Engineer: The starting design is a nanobody against a DUF4404 family protein from a Deltaproteobacteria bacterium.

Target: MEHSDAYIVGRLIERLRLLIAISDEVPTETKLQAQGILKMFEAEVADAEGEHDRAQVRAHYALLYDDLAPYADLEALLSAMRTFISYL

Starting binder: DVQLVESGGGLVQPGGSLRLSCAASGFTFRFPYMSWFRQAPGKEREFIGAISKSGGSTYYADSEKGRFTISRDNSKNTLYLQMNSLRPEDTAVYYCAAIVLLFPLSNDFVQYWGQGTLVTVSS

The two are predicted to dock like this:
């Protein structure tokens, strides 16, 4: 895996954090939950090595998707991110 | 024709305050997101912060917390940046931007930039 995939995922995480924070549509409780999951996800992506670590990345991605996919702008970001996560 | 026109820049002393405006036109509908950037001489363009479509939520770069406030008046299609406690390091061209393109892959939107307004904080 090239560092450019991890770099791209890091950039997408930054944008996801922004869009979650400034969404008018996502309920406050969902924002707080998603922000917590995103924090763990970001740390895991930065440190992922081996099969166990990659499974954790995918699991937290799925939780983010469940929370945020109903919101089109956020779903679009998550779909873009999924491509790079599957190479991890 | 989308136009973003910044105004309110100028010369200000350190410790002073300045309010920038960005008048938007050419949108047939409300803006999705609005943001401010700046570019100091010899540096890359730097994100300052963004505001929700309604104006009810804001997000600021870590380095800018506490001195700058973003707001919008959707009835006037105008975005604002209030800058307080200005320092010489804040000298830059300030740009407003519509459709915040912070990622390369999932956004088909054309990002629109204003022409910029110069803020000089002189010592």
């Amino acid at each position: 895996m090239e560092h450019s995939d991890a770099y791209i995922v890091g950039r997408l995480i930054e944008r996801l954090r922004l869009l979650i924070a400034i969404s008018d549509e996502v309920p406050t409780e969902t924002k707080l939950q998603a922000q917590g999951i995103l924090k763990m996800f970001e740390a895991e992506v930065a440190d992922a090595e081996g099969e166990h670590d990659r499974a954790q990345v995918r699991a937290h991605y799925a939780l983010l998707y469940d929370d945020l996919a109903p919101y089109a702008d956020l779903e679009a970001l998550l779909s873009a991110m999924r491509t790079f996560i599957s190479y991890l | 024709d989308v136009q973003l026109v910044e105004s309110g820049g100028g010369l200000v002393q350190p410790g002073g305050s300045l309010r920038l405006s960005c008048a938007a036109s050419g949108f047939t509908f409300r803006f999705p997101y609005m943001s401010w950037f700046r570019q100091a001489p010899g540096k890359e363009r730097e994100f300052i912060g963004a505001i929700s479509k309604s104006g009810g939520s804001t997000y600021y770069a870590d380095s800018e917390k506490g001195r700058f406030t973003i707001s919008r008046d959707n009835s006037k299609n105008t975005l604002y940046l209030q800058m307080n406690s200005l320092r010489p390091e804040d000298t830059a061209v300030y740009y407003c931007a519509a459709i915040v393109l912070l990622f390369p892959l999932s956004n088909d939107f054309v990002q629109y930039w204003g022409q910029g307004t110069l803020v000089t904080v002189s010592s």

How does it sit?

Analyst: All structures and binding changes here are computed predictions, not measurements. Numbering is sequential along each chain, with no antibody scheme.

The binder lies against the target's helices and an adjoining loop. In CDR1, Tyr33 rests on target Leu19 and Ile22 and hydrogen-bonds to target Asp73. In CDR2, Ser52, Ser54 and the Lys53 backbone hydrogen-bond to Asp24 in the target loop, while Lys53 also forms a salt bridge with target Asp73. Binder Ser52 and Ser57 touch target Ile22, and binder Tyr59 covers target Leu18 and Ala21. In CDR3, Phe103 meets target Arg15 and Leu77, and Leu105 meets target Ala80 and Phe84.

Engineer: Take each binder mutation against the parent, the best design so far. Is Phe103Arg affinity-enhancing, affinity-reducing or neutral?

Analyst: Affinity-enhancing, in the prediction. The phenylalanine lies against target Arg15 and Leu77, whereas the arginine only grazes Arg15. Reduced packing and a like charge nearby do not explain a gain. This variant becomes the parent.

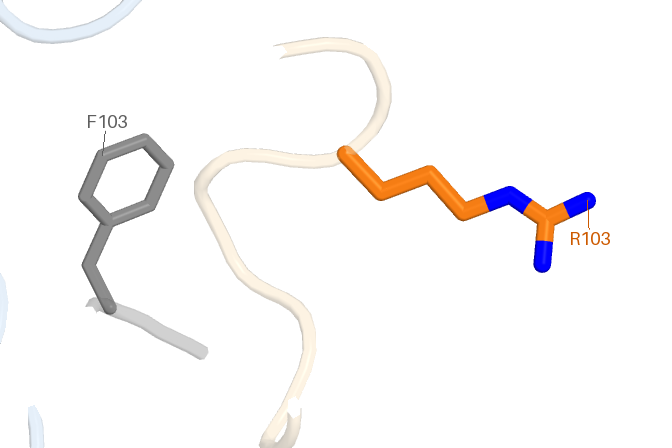
Phe103Arg, with the old binder laid onto the new pose, the old side chain gray and the new orange; target residues, blue in close-ups, are too distant to be drawn here. In every panel, a dashed line is a polar contact in that particular model; the description keeps to bonds found in a majority of the models.

Engineer: Hypothetically, would Ser57Ile make binding worse or better?

Analyst: Far worse, as modelled. The small CDR2 serine sits against target Ile22, and with isoleucine the binder has no reliable placement. A bulky, branched side chain may not fit, even beside a hydrophobic partner. Ser57 stays.

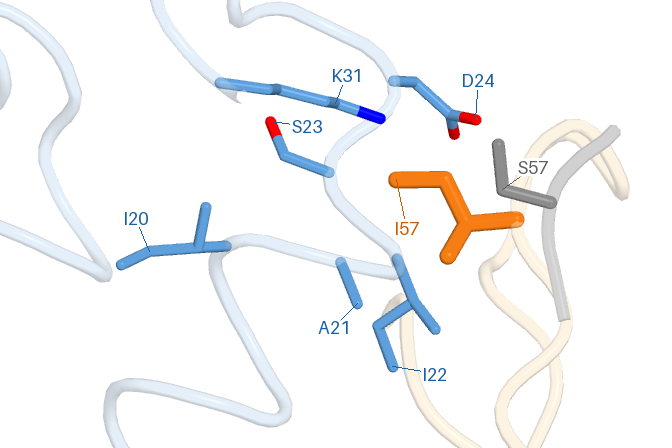
Ser57Ile laid onto the parent's pose, near target Ala21, Ile22, Asp24 and Lys31.

Engineer: Claim: Ser54Arg and the parent bind about equally. True or false?

Analyst: False; the variant is predicted to bind far worse. Binder Ser54 hydrogen-bonds to target Asp24 through both backbone and side chain, while the variant yields no trustworthy complex. Arginine complements the charge, but is probably too long to reproduce that close geometry.

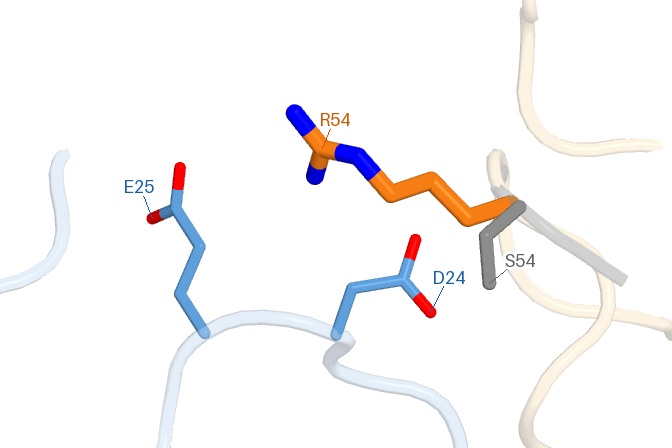
Ser54Arg laid onto the parent's pose, beside target Asp24 and Glu25.

Engineer: How does Ser52Asp look for binding?

Analyst: Very poor; predicted binding deteriorates sharply. Binder Ser52 touches target Ile22 and hydrogen-bonds to target Asp24. The variant's position is uncertain, but a likely cause is that a hydrogen-bond donor gives way to a carboxylate facing another negative charge.

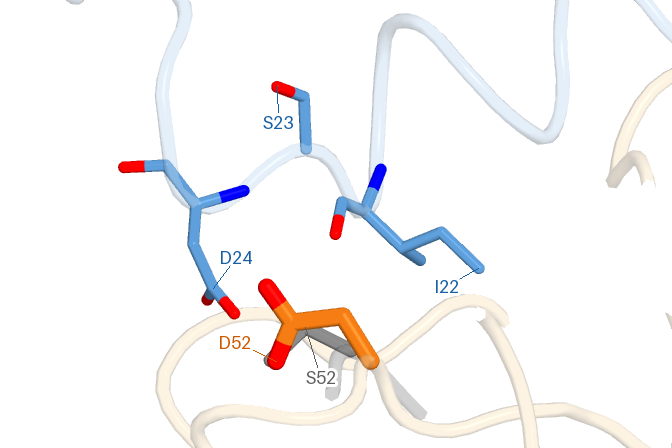
Ser52Asp laid onto the parent's pose, with target Ile22, Ser23 and Asp24.

Engineer: Does Leu105Gly reduce the binder's hold on the target?

Analyst: Yes, the modelled hold is greatly reduced. In the parent, this CDR3 leucine covers a hydrophobic patch of target Leu12, Ala80 and Phe84. With glycine, no convincing arrangement emerges. Removing the side chain presumably gives up that packing and may also loosen the loop.

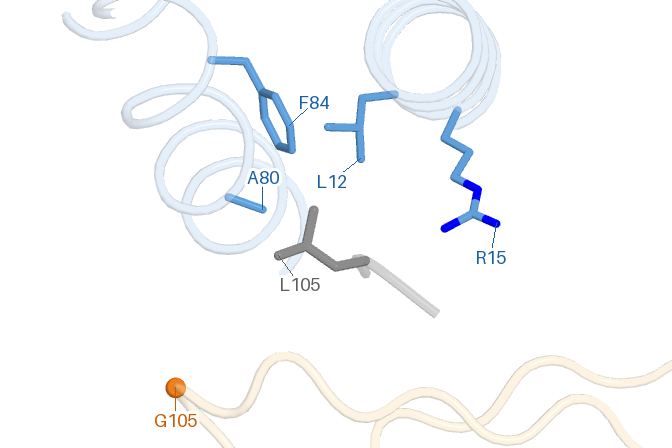
Leu105Gly laid onto the parent's pose, with target Leu12, Arg15, Ala80 and Phe84.

Engineer: Classify Leu101Tyr: does it enhance affinity, reduce it or leave it alone?

Analyst: It strongly reduces predicted affinity. Leu101 in CDR3 fits against target Leu19 and Asp73, and the tyrosine variant cannot be placed with confidence. Its longer, rigid ring may crowd a space that suits leucine.

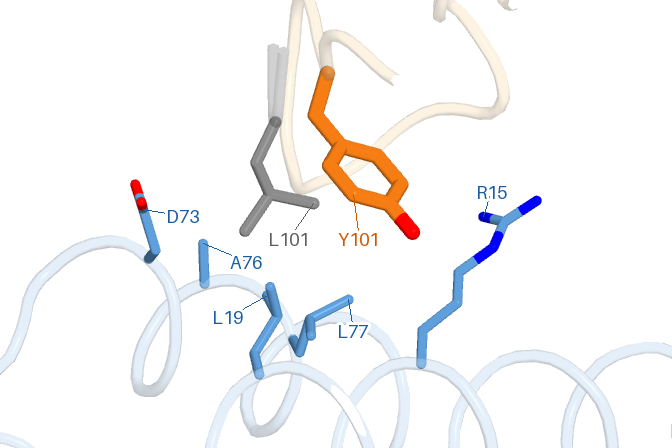
Leu101Tyr among target Arg15, Leu19, Asp73, Ala76 and Leu77.

Engineer: Would Ser54Asn make this a worse binder or a better one?

Analyst: Worse, by the prediction. Asparagine keeps both the backbone and side-chain hydrogen bonds to target Asp24 and adds packing against it, so the contacts alone do not explain the decline. Serine may simply make those bonds with less strain.

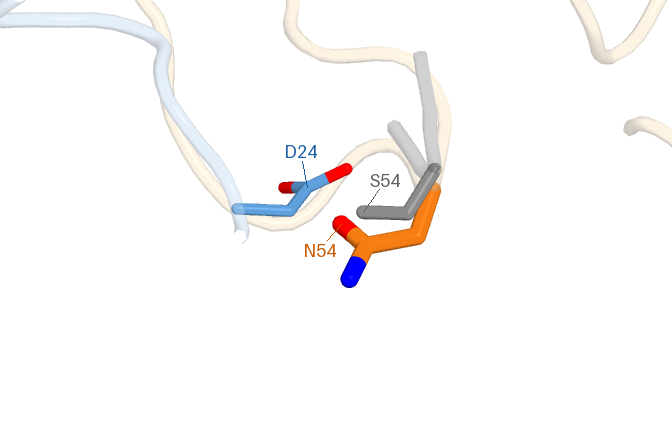
Ser54Asn beside target Asp24.

Engineer: True or false: Phe109Trp binds about as well as the parent?

Analyst: False; it is expected to bind better. Both rings at this CDR3 position lie against target Arg15 and Leu19. The partners are unchanged, but the broader indole may cover the leucine more fully and offer the arginine a more electron-rich face. Trp109 joins Arg103 in the parent.

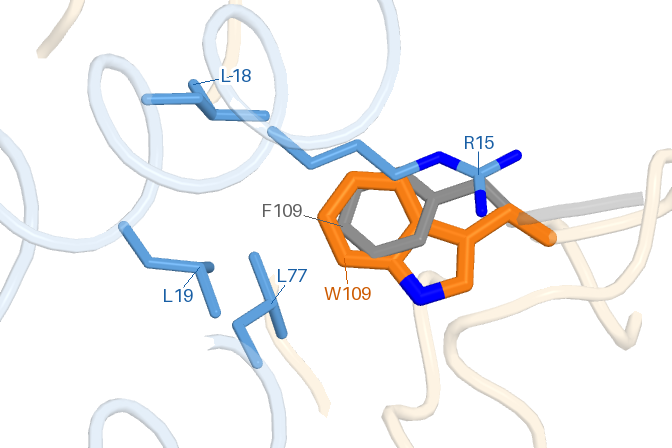
Phe109Trp with target Arg15, Leu18, Leu19 and Leu77.

Engineer: How does binding look with Leu105Ile?

Analyst: Poor; computed binding weakens. Isoleucine still reaches target Ala80 and Phe84, but loses the leucine's contact with target Leu12 and its backbone hydrogen bond to target Arg11. Binder Phe47 and Ala50 pick up contacts with target Leu18, which do not appear to compensate. Branching nearer the backbone probably suits this patch less well, so Leu105 stays.

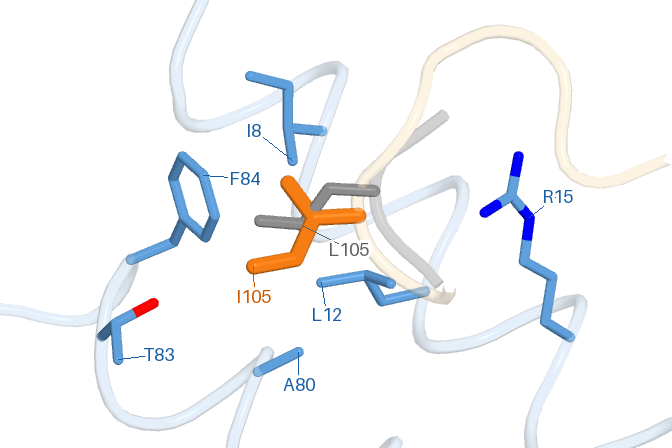
Leu105Ile with target Ile8, Leu12, Ala80 and Phe84 among its neighbours.

Engineer: Does Ser57Ala loosen the hold?

Analyst: Yes, the predicted hold is reduced. Alanine touches target Ile22 as serine does, while elsewhere binder Trp109 loses contact with target Leu19. The mutation removes only a hydroxyl, which suggests that small size is not all this position needs.

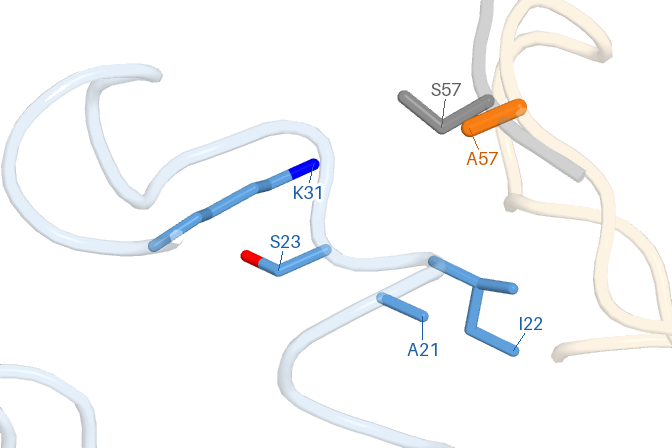
Ser57Ala near target Ala21, Ile22, Ser23 and Lys31.

Engineer: With Trp109 in the parent, is Ser57Ile enhancing, reducing or neutral?

Analyst: Strongly affinity-reducing again, as modelled. The serine's fit against target Ile22 gives way to a complex too uncertain to read. The change in CDR3 does not seem to relieve the likely crowding in CDR2.

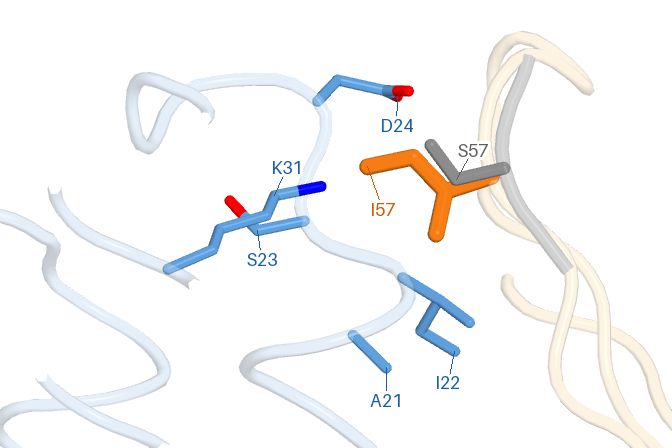
Ser57Ile laid onto the parent's pose, with target Ile22, Ser23, Asp24 and Lys31.

Engineer: Would Ser54Tyr help binding or hurt it?

Analyst: It is predicted to hurt badly. The serine bonds to target Asp24, while tyrosine leaves the binder without a dependable pose. Alongside arginine and asparagine, this suggests that binder position 54 favors a compact donor and tolerates large ones least.

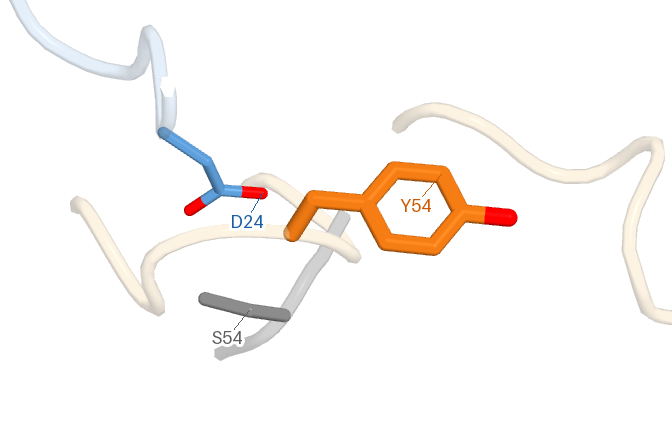
Ser54Tyr laid onto the parent's pose, next to target Asp24.

Engineer: Claim: Asn107Leu and the parent bind about equally. True or false?

Analyst: False; the variant binds worse in the prediction. Asn107 in CDR3 hydrogen-bonds to target Arg11, whereas leucine only brushes target Arg11 and Arg15. Binder Phe47 and Ala50 gain contacts with target Leu18, but the lost bond probably matters more. Leucine is similar in size and offers arginine no acceptor.

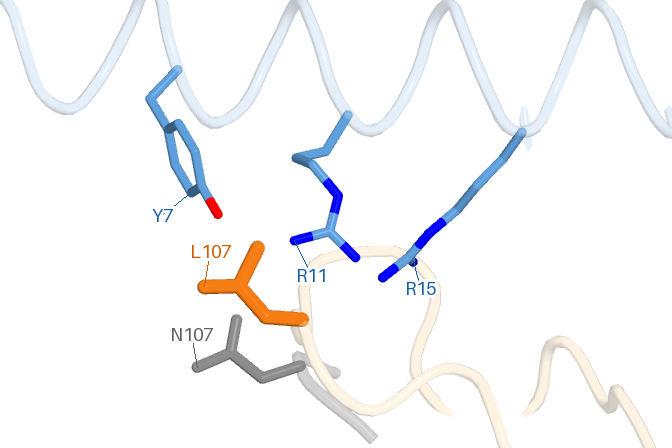
Asn107Leu with target Tyr7, Arg11 and Arg15.

Engineer: What is the outlook for Ser57Arg?

Analyst: Very poor; modelled binding falls steeply. In place of the serine's contact with target Ile22, arginine lies against target Asp66 and forms a salt bridge with it. The pose shifts: binder Ser52 leaves target Ile22, and binder Tyr59 leaves target Arg17 and Ala21. The new salt bridge seems to come at the cost of CDR2's established fit.

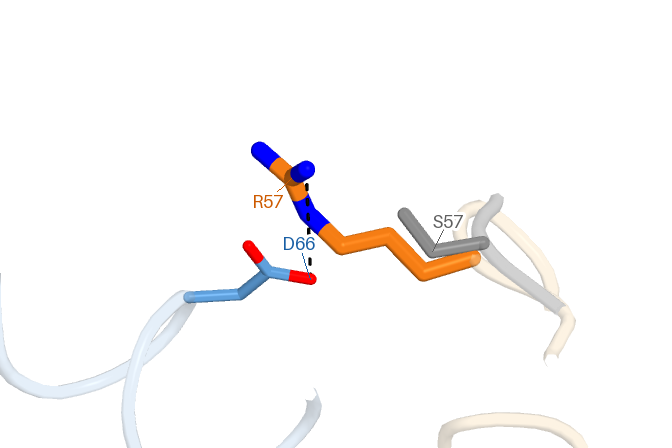
Ser57Arg and target Asp66, with the old binder laid onto the new pose.

Engineer: Does Trp109Tyr weaken the hold on the target?

Analyst: Yes, the computed hold is much weaker. Tryptophan rests on target Arg15 and Leu19, and the tyrosine variant has no credible placement. Phenylalanine makes those contacts too, so a smaller ring is unlikely to be the whole reason. The hydroxyl may be unwelcome in this partly hydrophobic setting.

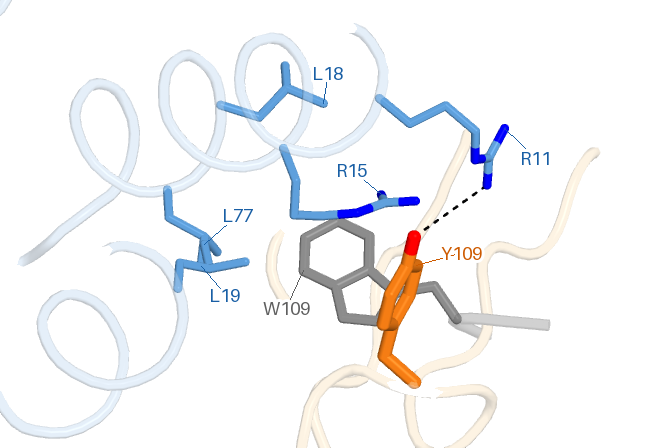
Trp109Tyr with target Arg11, Arg15, Leu18, Leu19 and Leu77.

Engineer: Classify Val110Tyr as enhancing, reducing or neutral for affinity.

Analyst: Enhancing, according to the prediction. The CDR3 valine makes no consistent target contact, and tyrosine just reaches target Leu18. Elsewhere, binder Ala50 gains contact with target Ile22 and binder Ser57 gains a hydrogen bond to target Lys31, while binder Tyr59 loses target Arg17. The benefit may be indirect, through the way CDR2 settles. Tyr110 is carried forward with Arg103 and Trp109.

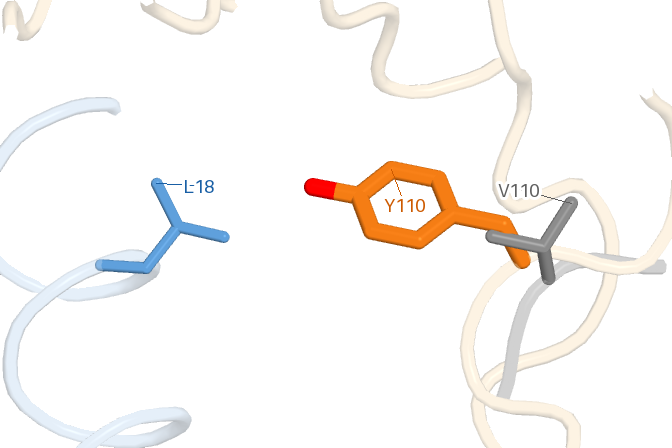
Val110Tyr beside target Leu18.

Engineer: Would the reversal, Arg103Phe, make binding worse or better?

Analyst: Neither; predicted binding is about the same. Either residue only skims target Arg15 in this background. Arginine's earlier advantage thus appears to depend on the surrounding sequence. The parent keeps Arg103.

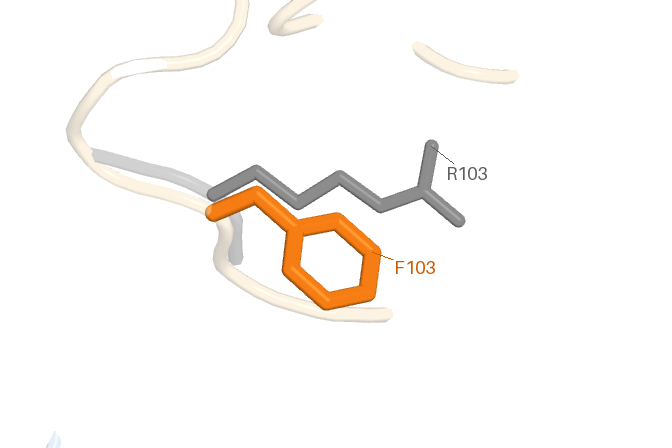
Arg103Phe, with no target residue near enough to be drawn.

Engineer: True or false: Ala50Leu binds about as well as the parent?

Analyst: False; it is expected to bind far worse. Ala50 in CDR2 touches target Ile22. Leucine touches both that residue and target Leu18, but the hydrogen bond from binder Ser57 to target Lys31 disappears. The extra bulk may keep CDR2 from seating closely, despite the added contact.

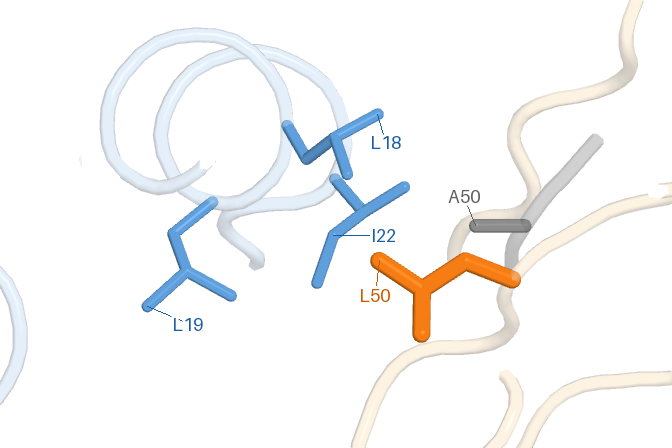
Ala50Leu with target Leu18, Leu19 and Ile22.

Engineer: How does Ser52Asp look on this parent?

Analyst: Very poor again; predicted binding deteriorates greatly. The serine still contacts target Ile22 and bonds to target Asp24, and the aspartate variant again has no reliable pose. The same result in both backgrounds is consistent with local charge repulsion.

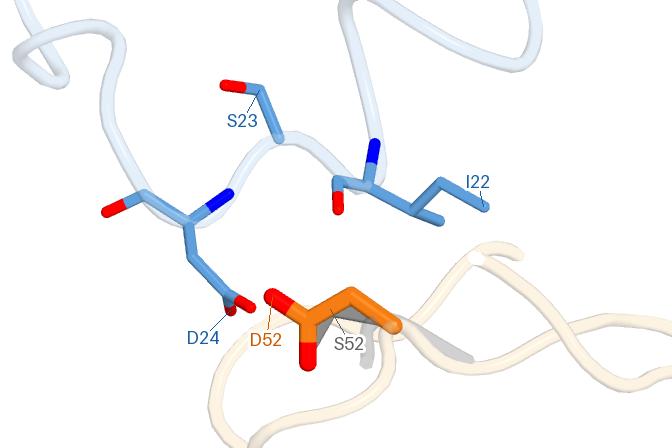
Ser52Asp laid onto the parent's pose, beside target Ile22, Ser23 and Asp24.

Engineer: Which design comes out best overall?

Analyst: Phe103Arg/Phe109Trp/Val110Tyr. It is predicted to bind far better than the start, and its interface is modelled with confidence.

Final binder: DVQLVESGGGLVQPGGSLRLSCAASGFTFRFPYMSWFRQAPGKEREFIGAISKSGGSTYYADSEKGRFTISRDNSKNTLYLQMNSLRPEDTAVYYCAAIVLLRPLSNDWYQYWGQGTLVTVSS

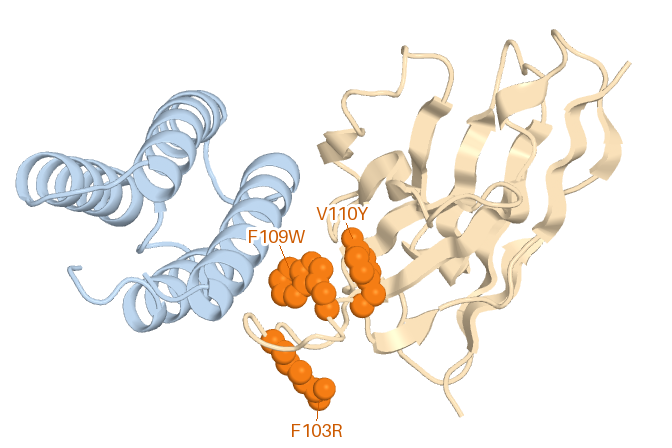
The whole final complex, target pale blue and binder pale orange, with the Phe103Arg/Phe109Trp/Val110Tyr side chains as orange spheres.

Engineer: What does this target want from a binder?

Analyst: Around target Ile22 and Asp24, the predictions favor small CDR2 side chains. Binder Ser52 and Ser54 donate hydrogen bonds to the aspartate, while binder Ala50 and Ser57 fit against the isoleucine, with Ser57 also bonding to target Lys31. Binder Tyr33 and Lys53 engage target Asp73, and binder Tyr59 covers target Leu18 and Ala21, though no variant tests those positions.

Along the helices, they favor well-shaped hydrophobic residues in CDR3: leucine at 101, leucine at 105 for target Leu12, Ala80 and Phe84, and tryptophan at 109 for target Arg15 and Leu19. Binder Asn107 supplies a polar partner for target Arg11. Also untested, binder Leu102 and Pro104 rest on target Leu77, and binder Pro104 and Ser106 make backbone hydrogen bonds to target Arg15. At the binder's edge, tyrosine is preferred to valine at 110, while 103 takes arginine or phenylalanine about equally in the final design.

The predictions argue against bulk at binder positions 50, 54 and 57, a negative charge at 52, tyrosine at 101 or 109, glycine or isoleucine at 105, and removing the polar group at 57 or 107. An added contact or salt bridge is not favored when it displaces the existing fit.